Student: What surface of the target does this binder cover?

Tutor: A largely hydrophobic patch on the NmrA-like domain-containing protein of Rhizoctonia solani, formed by an exposed strand and its flanking helices. All structures and outcomes here come from prediction rather than measurement.

Student: The target reads: MSTKTVALAGANGYVGKAFAKEFLQQGLDLRILTRGESINSAPLQEFKSKGASLHAISYDDEASIVKALQGVDVVVSTVAGTALVSAQVPLIKAAKAAA

The starting minibinder, our first baseline, reads: GEPSKWIKILVKVILKLLKNGPKIIFIAVEPTKKGKPSITIIVLSDGTLLVHPKNLEVADDDDDEEELVRIIMPAIEAKAKKRVDEALDEEEAQ

Predicted complex (target, then binder):
């Protein structure tokens, strides 16, 4: 089976950090989607040192997300449910557009 | 830190769903009221959306990922079939 490329949103959260760690342990090609102000955080830089790529996106700019999703097999979001309109809907739209 | 058992189970479920069913492009995972993570949204490549499937929550420490996949996969496949059937019905109604 070829290596799957997974884009992960919410990797800086408690659930998201655990997903990022497990995806890397499973040998997946992990792309972390994050807002630019979070990209230099210690947890994300640690995931980068372990092989993940970090991709700055804006939830108000669908094109920025679509660009980050080129070649991705699936988007996994651990962003809180209270962000349904502000994050999940833009992620779903971008995933559909990049497919 | 070692990831919780729930998250390891959900990752294995996700990997099996990606291997063995209709093509999935987006998955949302959120904590439940008890703090256990669950899959709350699945989007298929044809745009089909499943929201809050009750059988996707990890309910027990002893649940195995193959049992969860066995429950989830038919729901995904049935939803995809229903969307195709609805599209055909709309064409016939025109």
């Amino acid at each position: 089976m070829s290596t799957k490329t997974v884009a992960l949103a919410g990797a800086n959260g408690y659930v998201g950090k655990a997903f990022a760690k497990e995806f890397l342990q499973q040998g997946l090609d992990l792309r972390i989607l994050t807002r630019g102000e979070s990209i230099n955080s210690a947890p994300l830089q640690e995931f980068k040192s372990k092989g993940a790529s970090l991709h700055a996106i804006s939830y108000d700019d669908e094109a920025s997300i679509v660009k980050a999703l080129q070649g991705v097999d699936v988007v996994v979001s651990t962003v809180a449910g209270t962000a349904l309109v502000s994050a999940q809907v833009p992620l779903i739209k971008a995933a559909k557009a990049a497919a | 830190g070692e990831p919780s058992k729930w998250i390891k189970i959900l990752v294995k479920v996700i990997l099996k769903l990606l291997k063995n069913g209709p093509k999935i492009i987006f998955i949302a995972v959120e904590p439940t009221k008890k703090g256990k993570p669950s899959i709350t949204i699945i989007v298929l490549s044809d745009g089909t959306l499943l929201v809050h499937p009750k059988n996707l929550e990890v309910a027990d420490d002893d649940d195995d990922e193959e049992e969860l996949v066995r429950i989830i996969m038919p729901a995904i496949e049935a939803k995809a079939k229903k969307r195709v059937d609805e599209a055909l019905d709309e064409e016939e109604a025109q």

Replacements are always in the binder. Take proline 3 to alanine, leucine 18 to valine, isoleucine 24 to leucine and valine 29 to alanine. Leu18 touches target Val74, and Val29 target Phe19. True or false: binding changes very little.

Tutor: False; predicted binding deteriorates sharply. No reliable pose emerges, so contacts cannot identify a culprit.

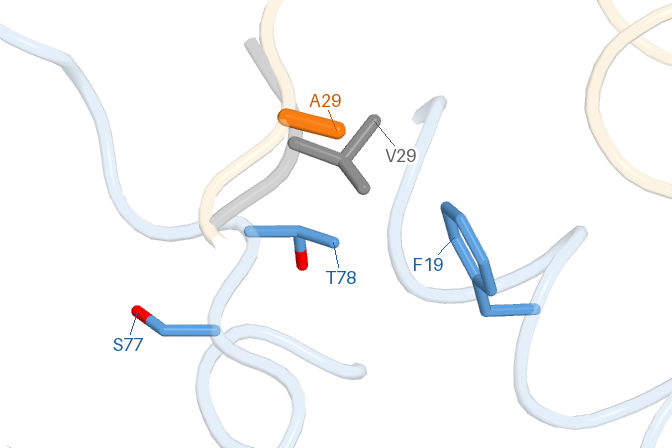
Valine 29 to alanine near target Phe19 and Ser77, with the old side chain gray, the new orange and target residues blue. In every panel, a dashed line is a polar contact in that particular model; the text counts only contacts that most of the models share.

Student: Leucine 15 to glutamine, isoleucine 25 to proline, valine 29 to arginine. Ile25 and Val29 form backbone hydrogen bonds with target Val75 and Ser77. Will this mutant bind worse?

Tutor: Yes, far worse in prediction, with no dependable placement. Proline lacks an amide hydrogen and may disrupt strand pairing.

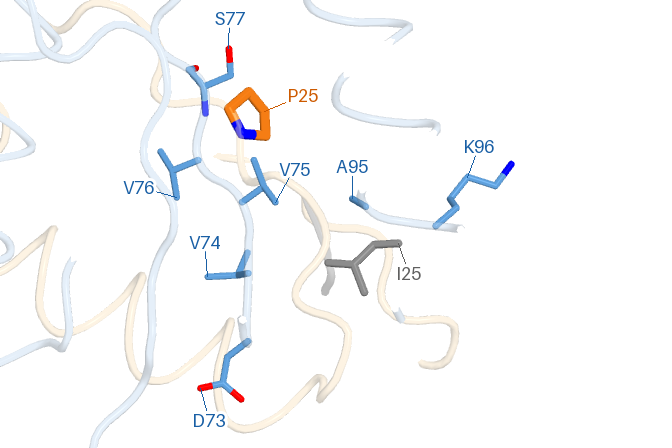
Isoleucine 25 to proline, overlaid on the baseline pose near target Val75.

Student: Glutamate 2 to aspartate, isoleucine 7 to leucine, isoleucine 25 to valine. Ile7 meets target Val15, Ala18 and Phe19; Ile25 meets target Ala95 and Lys96. Is affinity gained or lost?

Tutor: Neither; predicted affinity is about level, so the baseline stays. Leu7 trades target Phe19 for Tyr14. Val25 loses its packing but keeps the backbone bond, which may matter more.

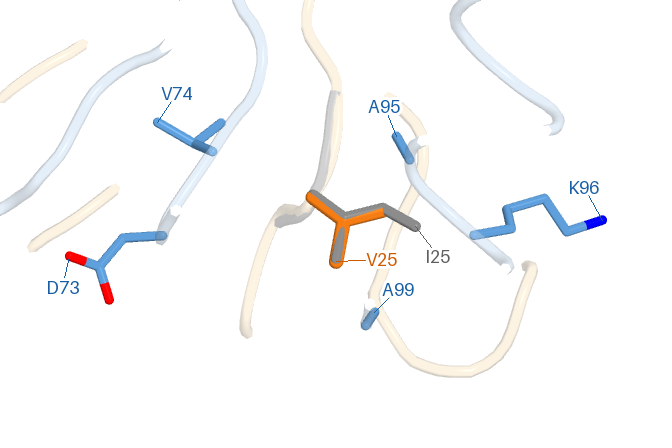
Isoleucine 25 to valine near target Ala95 and Lys96.

Student: Alanine 28 to serine, valine 29 to proline, lysine 54 to alanine, alanine 80 to proline. Only Val29 has substantial contacts, with target Phe19 and Ser77. Is complex formation favoured?

Tutor: Strongly disfavoured, the prediction says, and the pose is uncertain. Pro29 plausibly breaks the strand pairing.

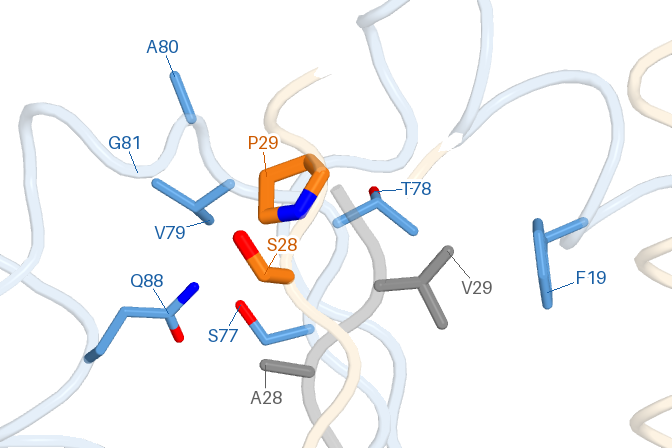
Valine 29 to proline and alanine 28 to serine, overlaid on the baseline pose near target Phe19 and Ser77.

Student: Isoleucine 7 to valine, valine 84 to threonine, glutamate 91 to valine, glutamate 92 to tryptophan. Only Ile7 touches the target, around Ala18. Is this a weaker binder?

Tutor: No, it is predicted stronger and becomes the baseline. Val7 keeps target Ala18 and Phe19, while binder Lys8 gains a salt bridge to target Glu22. That may help, but no replacement is isolated.

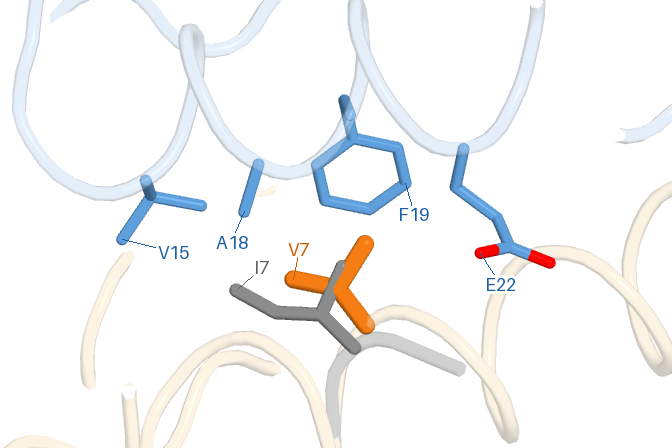
Isoleucine 7 to valine near target Ala18, Phe19 and Glu22.

Student: Serine 4 to tyrosine, leucine 10 to valine, isoleucine 27 to tyrosine, aspartate 89 to threonine. Leu10 rests on target Phe19, Ile27 on target Val74. The effect?

Tutor: Negative, by prediction. Both contacts persist and Tyr4 meets target Ala18, leaving the decline unexplained.

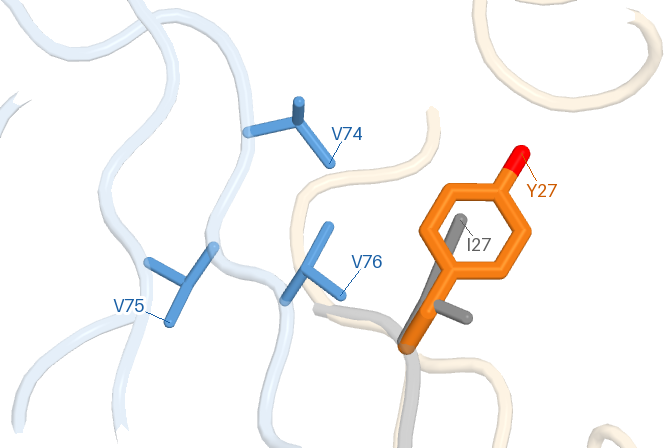
Isoleucine 27 to tyrosine near target Val74, Val75 and Val76.

Student: Proline 3 to glutamate, leucine 18 to isoleucine, isoleucine 24 to alanine, leucine 49 to tyrosine. Pro3 touches target Tyr14, Leu18 target Val74. True or false: binding changes very little.

Tutor: True, as modelled; the baseline stays. Ile18 retains target Val74 and adds Lys4, suggesting that a similar hydrophobic residue serves.

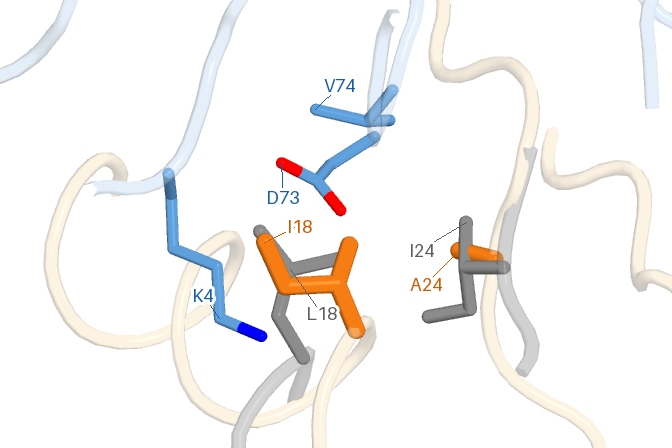
Leucine 18 to isoleucine and isoleucine 24 to alanine near target Lys4, Asp73 and Val74.

Student: Alanine 28 to histidine, valine 29 to histidine, glutamate 30 to glutamine, isoleucine 41 to phenylalanine. Val29 lies against target Phe19, Glu30 against target Gly81. Will binding be worse?

Tutor: Yes, predicted binding is much worse. His28 hydrogen-bonds to target Ser77 and Gln88, but the Lys8 salt bridge disappears, and binder Val43 leaves target Ile92. The histidines may crowd the interface.

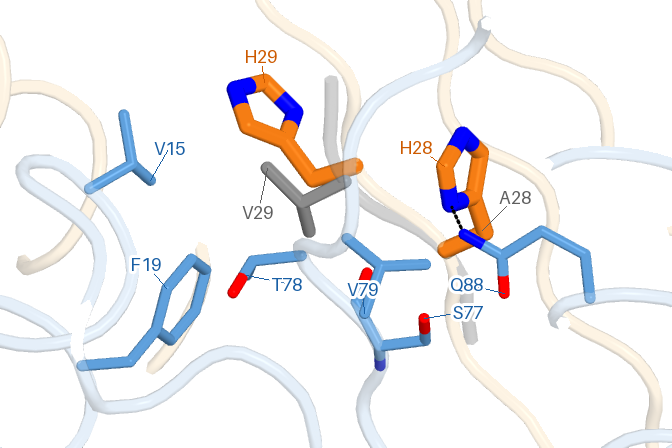
Valine 29 and alanine 28, each to histidine, near target Phe19, Ser77 and Gln88.

Student: Leucine 18 to aspartate, glutamate 30 to tyrosine, tryptophan 92 to glutamine. Leu18 covers target Val74, and Glu30 meets target Gly81. Tell me whether affinity rises or falls.

Tutor: Computed affinity falls steeply. Tyr30 adds target Ala80, and Asp18 forms a salt bridge with target Lys4, but Asp18 and binder Ile27 lose target Val74. A charge pair probably cannot replace that hydrophobic cover.

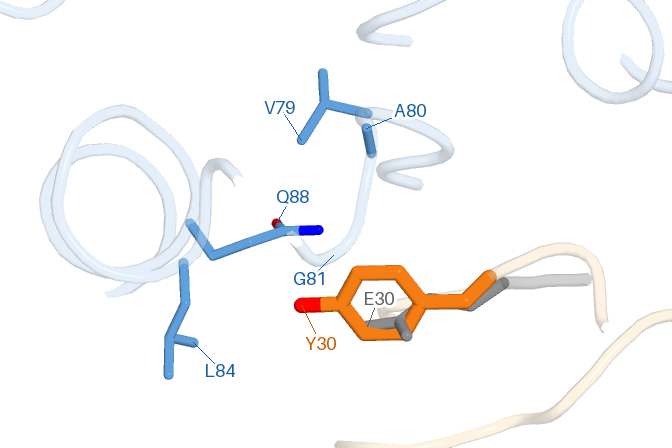
Glutamate 30 to tyrosine near target Ala80 and Gly81.

Student: Leucine 10 to phenylalanine, valine 11 to threonine, isoleucine 25 to valine. Leu10 and Val11 share target Phe19; Ile25 reaches target Ala95. Is complex formation favoured?

Tutor: Disfavoured, in the prediction. Phe10 keeps target Phe19, the more polar Thr11 loses it, and Val25 sheds its packing. Since an earlier mutant tolerates Val25, positions 10 and 11 are likelier causes.

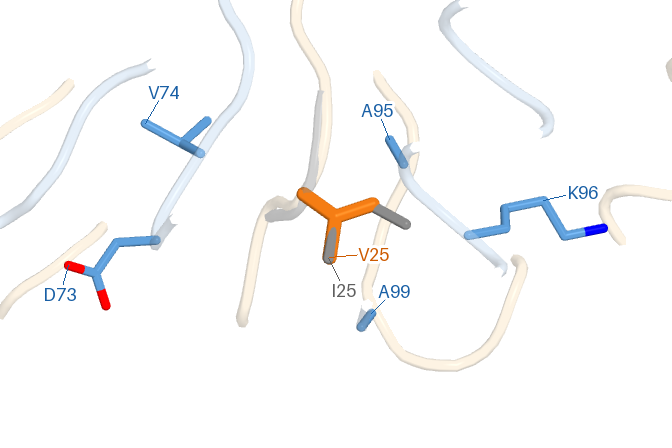
Isoleucine 25 to valine near target Ala95, Lys96 and Ala99.

Student: Valine 11 to threonine, leucine 15 to arginine, lysine 34 to proline, tryptophan 92 to lysine. Val11 touches target Phe19; Leu15 touches target Gln26 and Leu28. A weaker binder?

Tutor: Yes, predicted weaker. Thr11 again loses target Phe19, and Arg15 hydrogen-bonds to target Gln26 but leaves Leu28. Both sites seem to prefer nonpolar packing.

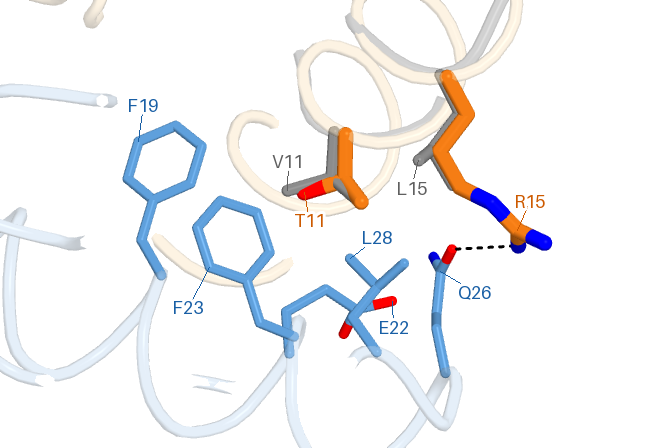
Valine 11 to threonine and leucine 15 to arginine near target Phe19, Gln26 and Leu28.

Student: Isoleucine 24 to tyrosine, phenylalanine 26 to arginine, leucine 49 to methionine. Phe26 nestles among target Val75, Ser77, Leu91 and Ile92. What is the effect, briefly?

Tutor: Strongly negative, as computed. The binder shifts, Tyr24 takes over that pocket and Arg26 lies against target Gln88. The greasy pocket probably rejects a charge.

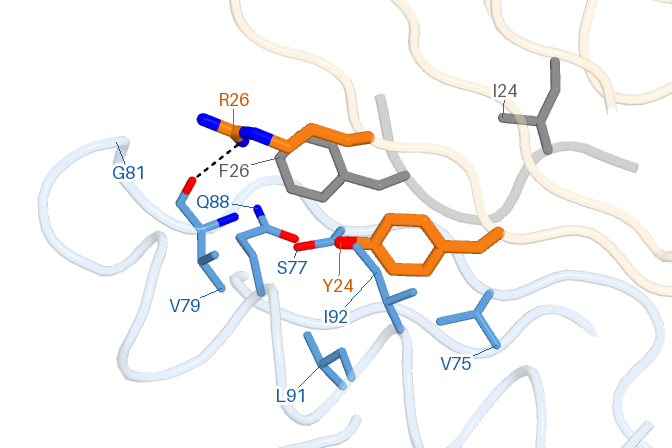
Phenylalanine 26 to arginine and isoleucine 24 to tyrosine near target Gln88 and Ile92, with the old binder overlaid on the new pose.

Student: Proline 3 to phenylalanine, serine 4 to tryptophan, isoleucine 25 to tyrosine, valine 43 to phenylalanine. Pro3, Ile25 and Val43 touch target Tyr14, Ala95 and Ile92 respectively. True or false: binding changes very little.

Tutor: True, by prediction, so the baseline stands. Phe3 adds target Val15 and Ala18, Trp4 reaches target Lys21, and Phe43 target Lys96, while Tyr25 loses target Ala95. These sites apparently have room for rings without net benefit.

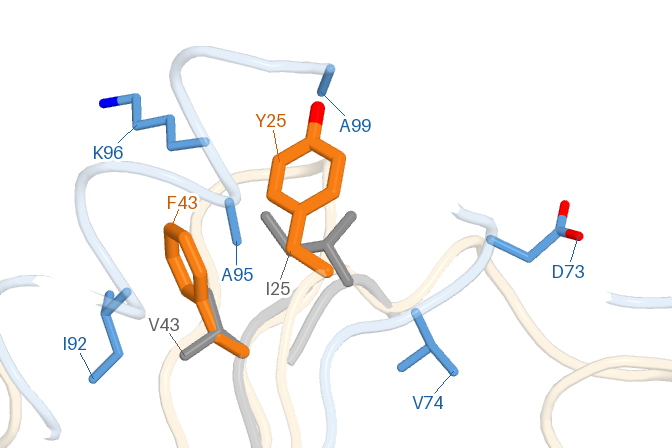
Isoleucine 25 to tyrosine and valine 43 to phenylalanine near target Ile92 and Lys96.

Student: Lysine 8 to glutamate, leucine 18 to phenylalanine, alanine 28 to glutamine, valine 29 to tyrosine. Lys8 pairs with target Glu22; Leu18 and Val29 touch target Val74 and Phe19. Will this mutant bind worse?

Tutor: Yes, far worse as modelled, with no trustworthy pose. Charge repulsion and crowding along the strand are both plausible.

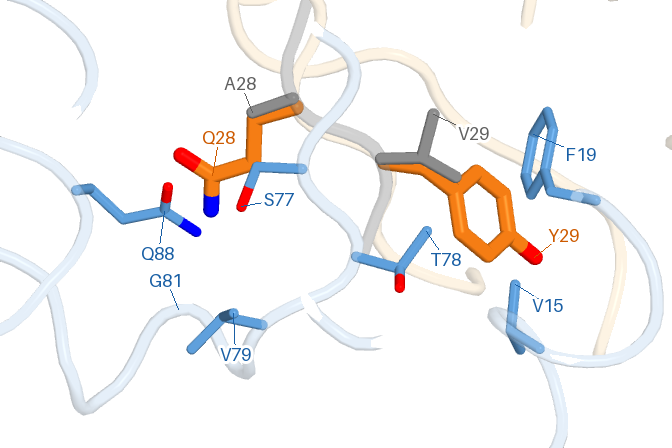
Valine 29 to tyrosine and alanine 28 to glutamine near target Phe19, Ser77 and Gln88.

Student: Proline 3 to leucine, proline 31 to leucine, leucine 44 to phenylalanine. Only Pro3 has a consistent contact, with target Tyr14. Does the mutant gain or lose affinity?

Tutor: It gains predicted affinity and becomes the baseline. Leu3 touches target Tyr14 and Ala18, and Leu31 target Tyr14 and Val15; Phe44 makes no lasting contact. The leucines may jointly extend the hydrophobic interface.

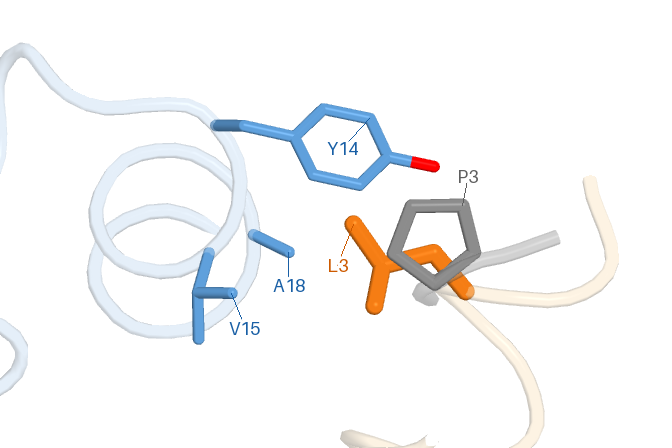
Proline 3 to leucine near target Tyr14, Val15 and Ala18.

Student: Leucine 15 to arginine, valine 29 to alanine, valine 43 to leucine. Their contacts include target Leu28, Phe19 and Ile92 respectively. Is complex formation favoured?

Tutor: Disfavoured, the prediction says. Arg15 keeps target Leu28 and hydrogen-bonds to Gln26, Ala29 retains its contacts, and Leu43 only grazes target Ile92. Thinner packing or the added charge could be responsible.

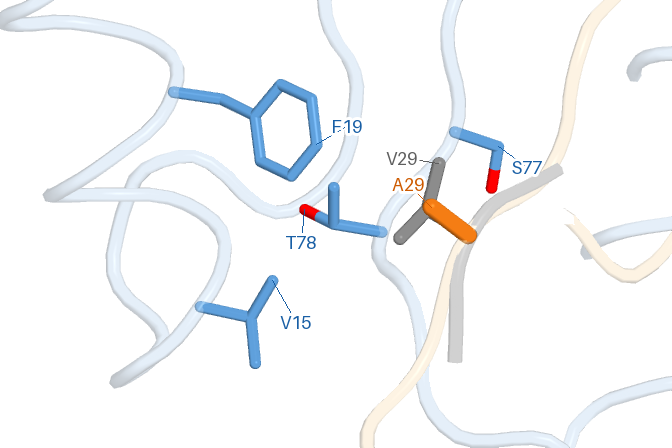
Valine 29 to alanine near target Val15, Phe19 and Ser77.

Student: Which design comes out best?

Tutor: The predictions favour the one carrying Val7, Thr84, Val91 and Trp92, together with Leu3, Leu31 and Phe44: GELSKWVKILVKVILKLLKNGPKIIFIAVELTKKGKPSITIIVFSDGTLLVHPKNLEVADDDDDEEELVRIIMPAIEAKAKKRTDEALDEVWAQ

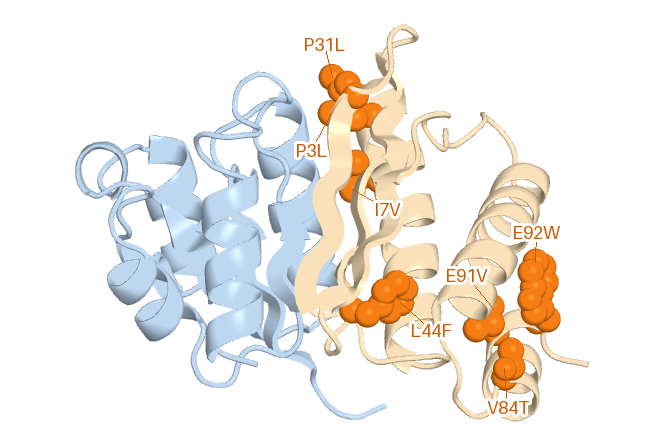
The final complex, with the target pale blue, the binder pale orange and side chains changed from the start as orange spheres.

Student: So what does this target want from a binder?

Tutor: The predictions favour a strand whose positions 25, 27 and 29 pair with target Val75 and Ser77, with binder Phe26 and Val43 against target Ile92. They favour aliphatic side chains at binder positions 7, 10, 11 and 29 around target Phe19, at 15 against target Leu28, and at 18 over target Val74. The best design also sets Lys8 opposite target Glu22, and Leu3 and Leu31 around target Tyr14.

They disfavour proline in the paired stretch, bulk at 28 and 29, shrinking Val29, and polar or charged residues at 11, 15, 18 and 26. Because the replacements come in groups, each single-position preference remains an inference.